# A nanobody at an acidic face of acyl carrier protein

One helical glutamate of acyl carrier protein, the carrier of acyl chains during biosynthesis, lay at the centre of this site, ringed by side chains from all three recognition loops (CDRs) of a nanobody. All structures and binding effects described here were computed with a model, and none was measured.

Target sequence: MLETDNALGGERERRVKEIVCEILEIDPAEVTEESLFKEDHDADSLRAIEILAALERNFGIVIDQAELSRMVNLAGVHEVVAEASAR

Starting nanobody: DVQLVESGGGVVQPGGSLRLSCVASGYPFSELSYGWYRQAPGKEREKVAHISTKGVAFYADSAKGRFTISRDESKNTVYLQMNSLRPEDTAAYYCRALNYPRGKAYWGQGTLVTVSS

A model of the two together, with the target as the first chain:
């Protein structure tokens, strides 16, 4: 059921982390909510568009491309996904 | 540089209510997102509520329907209204501020909430 997927620390946050880490090729054990994908993990910043598309497909949401500037760490991605899900 | 001061904790009976406050200083309040975490003795710290820079709130399953996070830009303060409190809500509650563009998180010292008869 999709209702439990919006919980903090729940299935959605786990799935978001999986998607992001898979696309950026980051070890999930090494990433924190605040660590920066580019600066701390040497991730390719152009992959943010790929992450946005994957999140839209996996969660059935629409994410404004202006939000790409917030998708710099897991905390930013979680906020963007939660805000899009709440509409 | 961000300083967070929590208050409002105390001892209440089951079914009671408390409002926690977190006053933020040292950085523009509107540019940060905020959350409340809690840690019971012997347990890992867990997320309770979060409010984005756009004022959108979301909650852990344990808090939904009972807790409300809000932010007051005029007072640089984040609140957690806790209703219908249960003994399992007993914990130290921590305010967290996030400056996610800079990859920085800031924590308060915590305020203790005890729910018991």
């Amino acid at each position: 059921m999709l209702e439990t997927d919006n919980a903090l620390g729940g299935e959605r946050e786990r799935r978001v982390k999986e998607i992001v880490c898979e696309i950026l090729e980051i070890d999930p054990a090494e990433v924190t909510e605040e660590s920066l994908f580019k600066e701390d993990h040497d991730a390719d910043s152009l992959r943010a568009i790929e992450i946005l598309a994957a999140l839209e497909r996996n969660f059935g949401i629409v994410i404004d491309q202006a939000e790409l500037s917030r998708m710099v760490n897991l905390a930013g991605v979680h906020e963007v996904v939660a805000e899009a899900s709440a509409r | 540089d961000v300083q967070l001061v929590e208050s409002g904790g105390g001892v209440v009976q089951p079914g009671g209510s408390l409002r926690l406050s977190c006053v933020a200083s040292g950085y523009p309040f509107s540019e940060l997102s905020y959350g409340w975490y809690r840690q019971a003795p012997g347990k890992e710290r867990e997320k309770v509520a979060h409010i984005s820079t756009k004022g959108v709130a979301f909650y852990a399953d344990s808090a939904k329907g009972r807790f409300t996070i809000s932010r007051d830009e005029s007072k640089n303060t984040v609140y957690l209204q806790m209703n219908s409190l249960r003994p399992e809500d007993t914990a130290a509650y921590y305010c967290r501020a996030l400056n996610y563009p800079r990859g920085k998180a800031y924590w308060g010292q915590g305020t203790l909430v005890t729910v018991s008869s």

Numbering runs sequentially along each chain rather than by an antibody scheme. The central glutamate, target E79, formed hydrogen bonds with binder S33 and H50 and lay against binder S52 and Y100. Nearby, target L8 offered a hydrophobic surface to binder K47, H50 and F58. Each trial made substitutions in the incumbent, the best design up to that point.

## CDR2 along the acidic helix

On the matter of S52T/G55S, predicted binding improved. Binder S52 had rested against target E79 and hydrogen-bonded to target E83. Threonine kept the hydroxyl and both contacts while adding packing against E83, and the backbone of binder T53 gained a hydrogen bond to E79. Position 55 made no lasting contact as either residue. The added methyl group is a plausible cause, but neither substitution was tested alone. Both were carried forward.

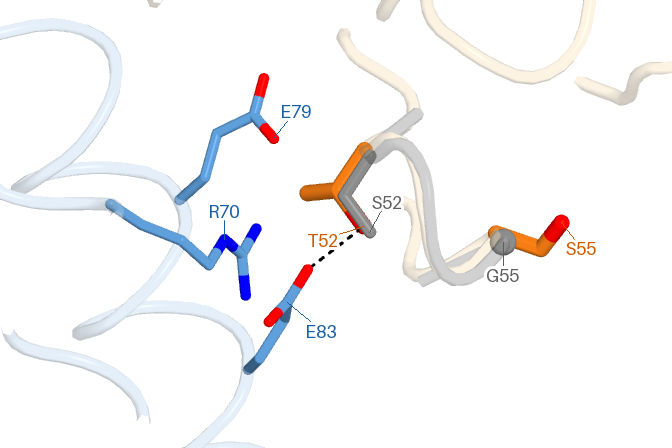
S52T/G55S is shown with target R70, E79 and E83, with old side chains in gray, new ones in orange and target residues in blue. These views use one predicted model apiece and draw its polar contacts as dashes; the text goes by what most predictions agree on, which may be fewer bonds.

Due to V56I/P101T, the modelled interaction was severely undermined. Isoleucine lay against target E83 as valine had, and CDR3 position 101 still only grazed target L36 and V72. Binder T53 lost its backbone bond to target E79, but the contacts hardly explained so large a decline.

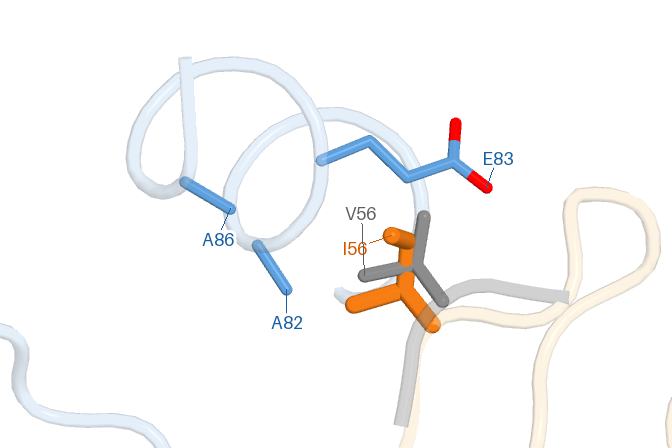
V56I is shown with target A82, E83 and A86.

## CDR3 and CDR1

Against the target, the P101Q variant was predicted to perform worse than the incumbent. Glutamine, like proline, merely brushed target L36 and V72. Because proline restricts the backbone, its value may have lain in shaping CDR3.

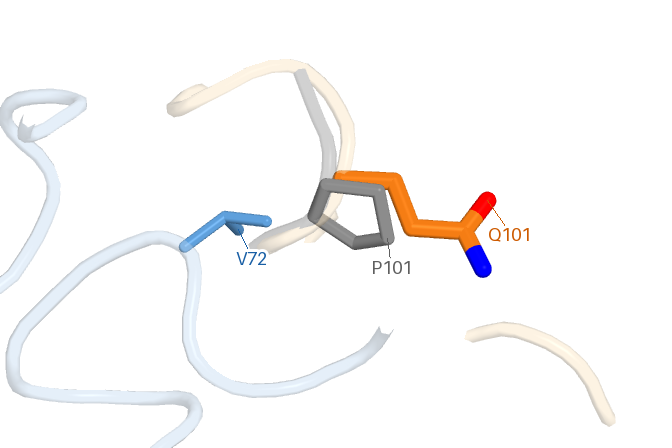
P101Q is shown with target V72.

The predicted effect of S33K/L98M on affinity was strongly detrimental. Binder S33 had hydrogen-bonded to target E79, and binder L98 had lightly touched target E34 and A75. The variant could not be placed reliably on the target. Lysine may have been too long for the serine's place despite its complementary charge, though methionine could also have been responsible.

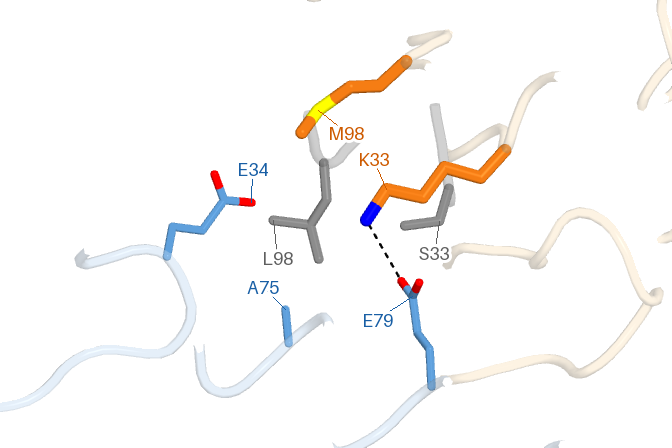
S33K/L98M is shown with target E34, A75 and E79.

## The hydrophobic side of CDR2

On the matter of V56L/F58L, predicted binding was essentially unaffected, and the incumbent stayed. Binder L56 reached beyond target E83 to A82 and A86, while binder L58 kept the ring's contacts with target L8 and A82 and added N6. New hydrogen bonds joined binder T53 to target R70 and the backbones of binder Y59 and target N6, but binder T52 stopped packing against E83. The broader footprint brought no net advantage.

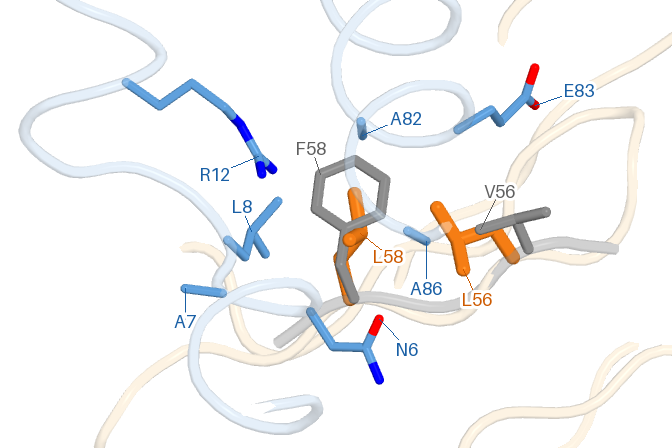
V56L/F58L is shown with target residues including N6, L8, A82, E83 and A86.

Due to V56I alone, the computed interaction was undermined. Position 56 still met target E83, and binder F58 gained contact with target N6, but the backbone bond from binder T53 to target E79 disappeared again. The larger branched side chain may have nudged CDR2 out of place. The steeper decline with V56I/P101T suggested that P101T had carried a further cost.

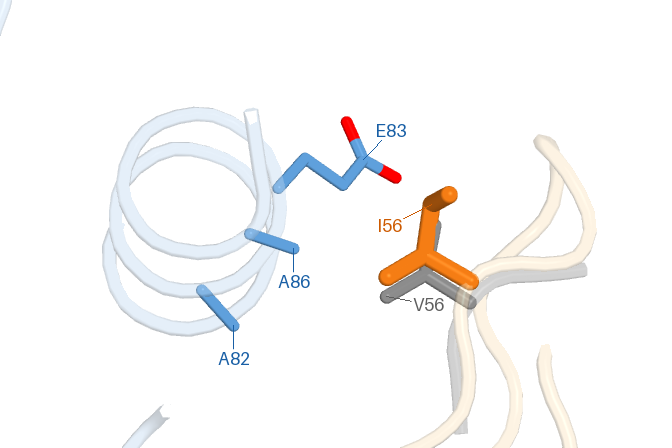
V56I is shown beside target A82, E83 and A86.

## CDR3 at the rim

Against the target, the L98R variant was predicted to perform far worse than the incumbent. Leucine had only skimmed target E34 and A75, yet with arginine the model found no convincing bound arrangement. A nearby glutamate was evidently not enough to accommodate a cation. Together with S33K/L98M, this hinted that leucine's shape suited the position better than a long, flexible chain.

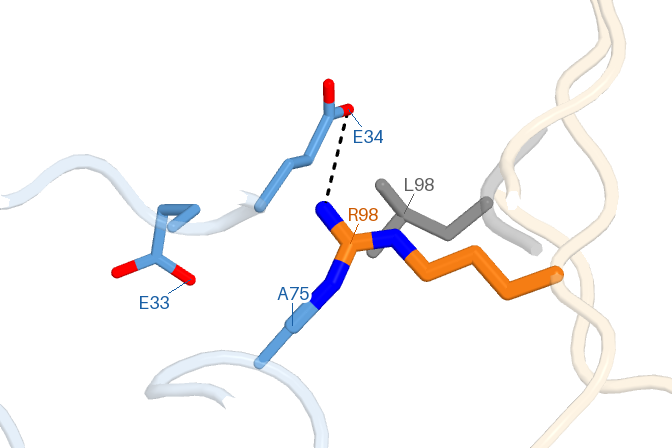
L98R is shown with target E33, E34 and A75.

The expected effect of P101G/K104D on affinity was sharply detrimental, and the binding geometry became uncertain. Binder P101 had made marginal contact with target L36 and V72, as had binder K104 with target E34. Glycine could have loosened the loop, and aspartate could have repelled E34, but the trial did not separate these possibilities.

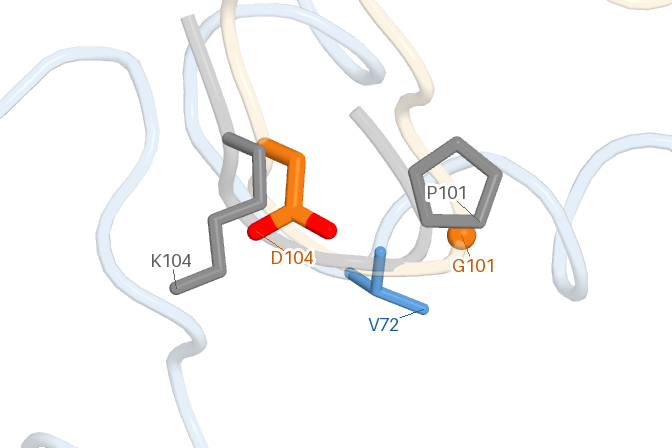
P101G/K104D is shown with target V72.

On the matter of R102E, modelled binding was about the same. Either side chain scarcely reached target L36, which may explain why the charge reversal was tolerated. Binder A105 settled against target E34, while binder T53 lost its backbone bond to target E79, so that loss did not always bring a penalty. The substitution was not kept.

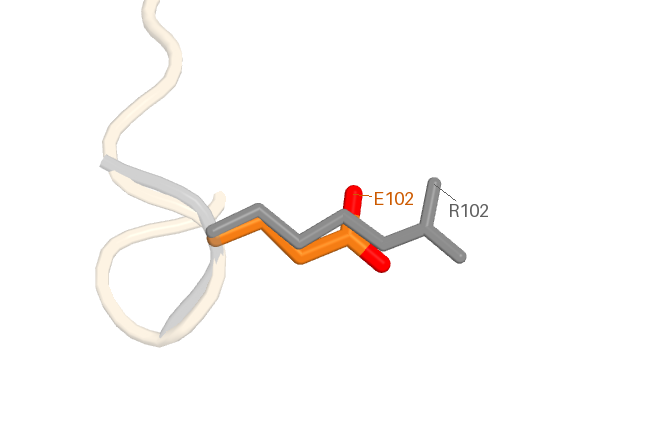
R102E is shown, with no target residue close enough to be drawn.

## Around the central glutamate

Due to H50D/V56T, the predicted interaction was undermined. Binder H50 had lain against target L8 and hydrogen-bonded to target E79. Aspartate did neither, and put a negative charge near target E13. Threonine at 56 preserved the contact with target E83, although the backbone bond of binder T53 was lost. The contacts pointed toward position 50, without isolating it.

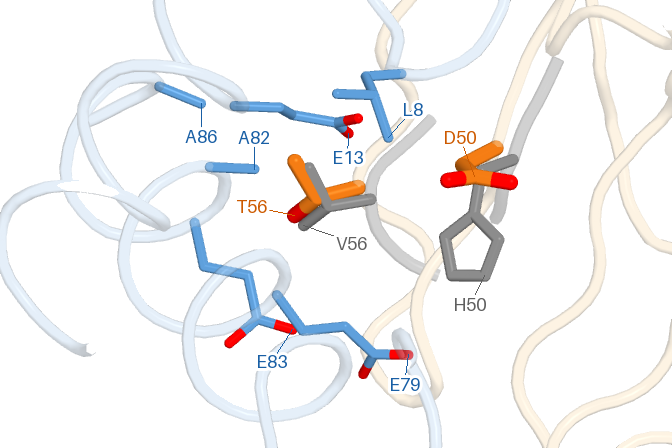
H50D/V56T is shown with target residues including L8, E13, E79 and E83.

Against the target, the V56L/P101L variant performed worse than the incumbent in the model. Binder L56 again added target A82 and A86, while binder L101 extended the faint contacts of proline to target S69 and R70. Binder F58 and Y59 engaged target N6, and binder T53 gained a hydrogen bond to target E79. However, binder K47 lost its salt bridge to target E13, and binder H50 and T52 lost their hydrogen bonds to target E79 and E83, respectively. The new contacts apparently did not repay the loss of these polar pairings or of the proline.

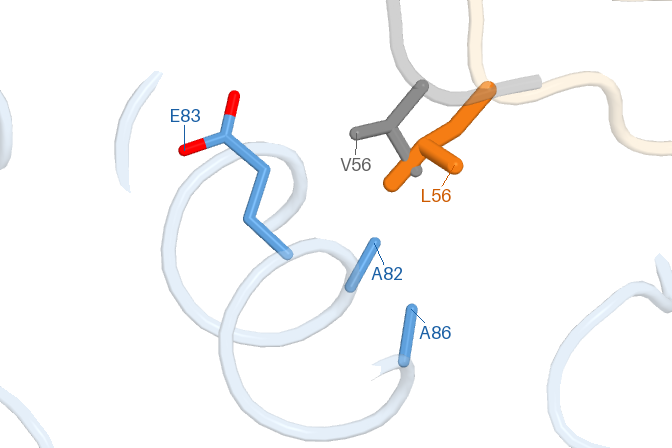
V56L is shown with target A82, E83 and A86.

The computed effect of T52I on affinity was severely detrimental, leaving no dependable model of the complex. Threonine had fitted against target E79 and E83 and hydrogen-bonded to the latter. Isoleucine replaces the hydroxyl with an ethyl group, so this spot beside the carboxylates probably needed a small hydrogen-bond donor, which both serine and threonine supplied.

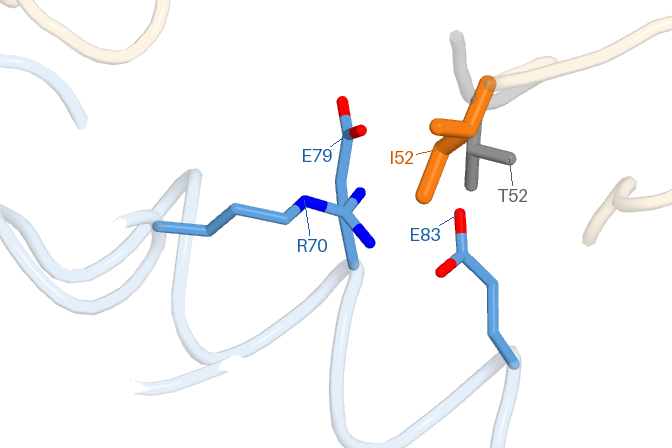
T52I is laid onto the earlier design's pose, with target R70, E79 and E83.

On the matter of Y100T, predicted binding was largely unaffected. Tyrosine had hydrogen-bonded to target R70 and lain across R70, G76 and E79. Threonine instead touched target A75 and hydrogen-bonded to E79, keeping the backbone bond to target N73. These contacts may have compensated for losing both the ring and the backbone bond of binder T53. The incumbent retained its tyrosine.

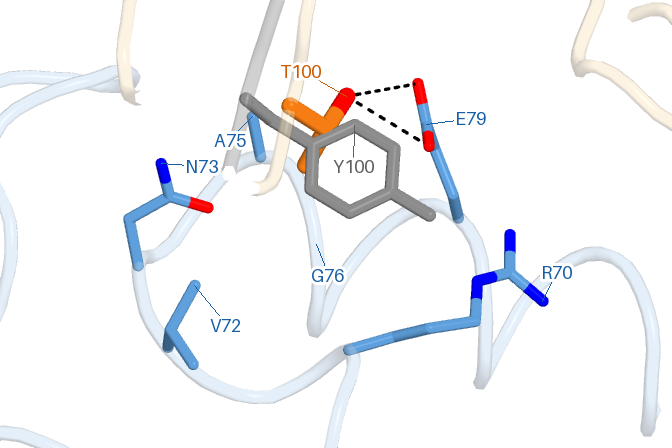
Y100T is shown with target residues including R70, N73, A75 and E79.

## Beside the target's loops

Due to Y59R, the modelled interaction was undermined. Both residues made the same main-chain hydrogen bond with target L8, so the contacts did not explain the decline.

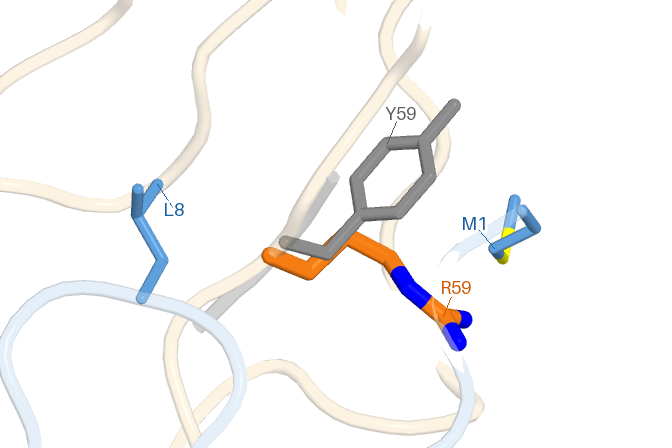
Y59R is shown with target M1 and L8.

Against the target, the A105S variant was predicted to perform on par with the incumbent. Alanine had hardly met target E34, whereas serine packed against it and formed a hydrogen bond, and binder R96 gained a salt bridge to it. Such bonds may only have repaid the cost of displacing water. The substitution was not adopted.

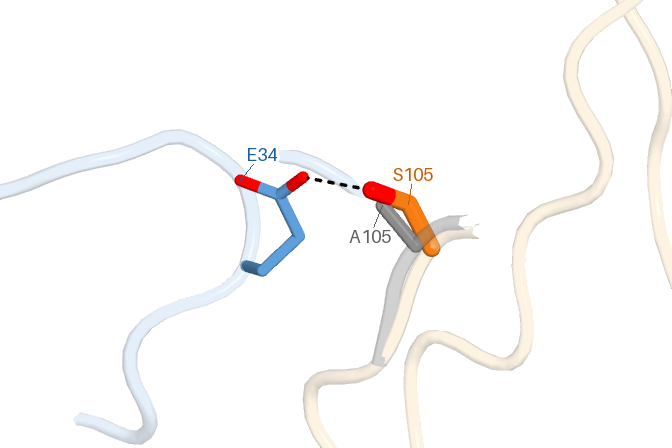
A105S is shown with target E34.

The predicted effect of F58V on affinity was strongly beneficial, and the variant became the incumbent. Phenylalanine had contacted target L8 and A82, while valine kept only L8. Elsewhere, binder T53 gained a hydrogen bond to target R70, and binder Y100 added packing against target A75. A compact, β-branched side chain may have let the nanobody seat better. The larger leucine had brought no gain when paired with V56L, despite the same bond to R70, so that bond alone was an unlikely explanation.

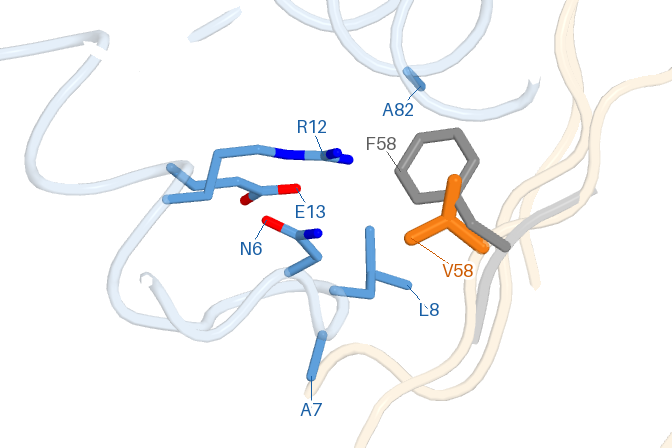
F58V is shown with target residues including N6, L8, R12 and A82.

## The interface as a whole

The best design carried S52T/G55S/F58V. It was predicted to bind far better than the starting nanobody, with a confidently modelled interface.

Final nanobody: DVQLVESGGGVVQPGGSLRLSCVASGYPFSELSYGWYRQAPGKEREKVAHITTKSVAVYADSAKGRFTISRDESKNTVYLQMNSLRPEDTAAYYCRALNYPRGKAYWGQGTLVTVSS

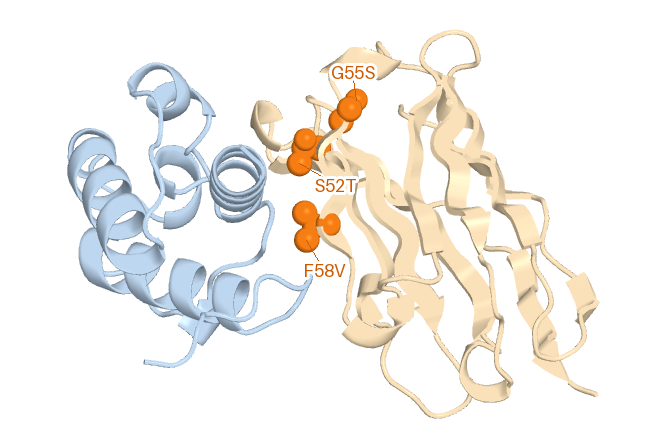
The final complex is shown with the target in pale blue, the binder in pale orange and the side chains of S52T/G55S/F58V as orange spheres.

The predictions favored compact hydrogen-bond donors around target E79 and E83, supplied by binder S33, H50 and T52, with valine retained at 56. Against target L8 they favored a small hydrophobic residue, valine, at binder position 58, beside the backbone bond of binder Y59. Binder K47 and K54 supplied salt bridges but were never varied. In CDR3, the favored designs kept L98 and P101, whereas positions 100, 102 and 105 each tolerated the one substitution tried.

The predictions disfavored isoleucine at binder positions 52 and 56 and arginine at 59 and 98. With less certainty, because they came in pairs, they also argued against lysine at 33 and aspartate at 50 or 104. On this acidic surface, they favored side chains of fitting size over added positive charge or a wider spread of contacts.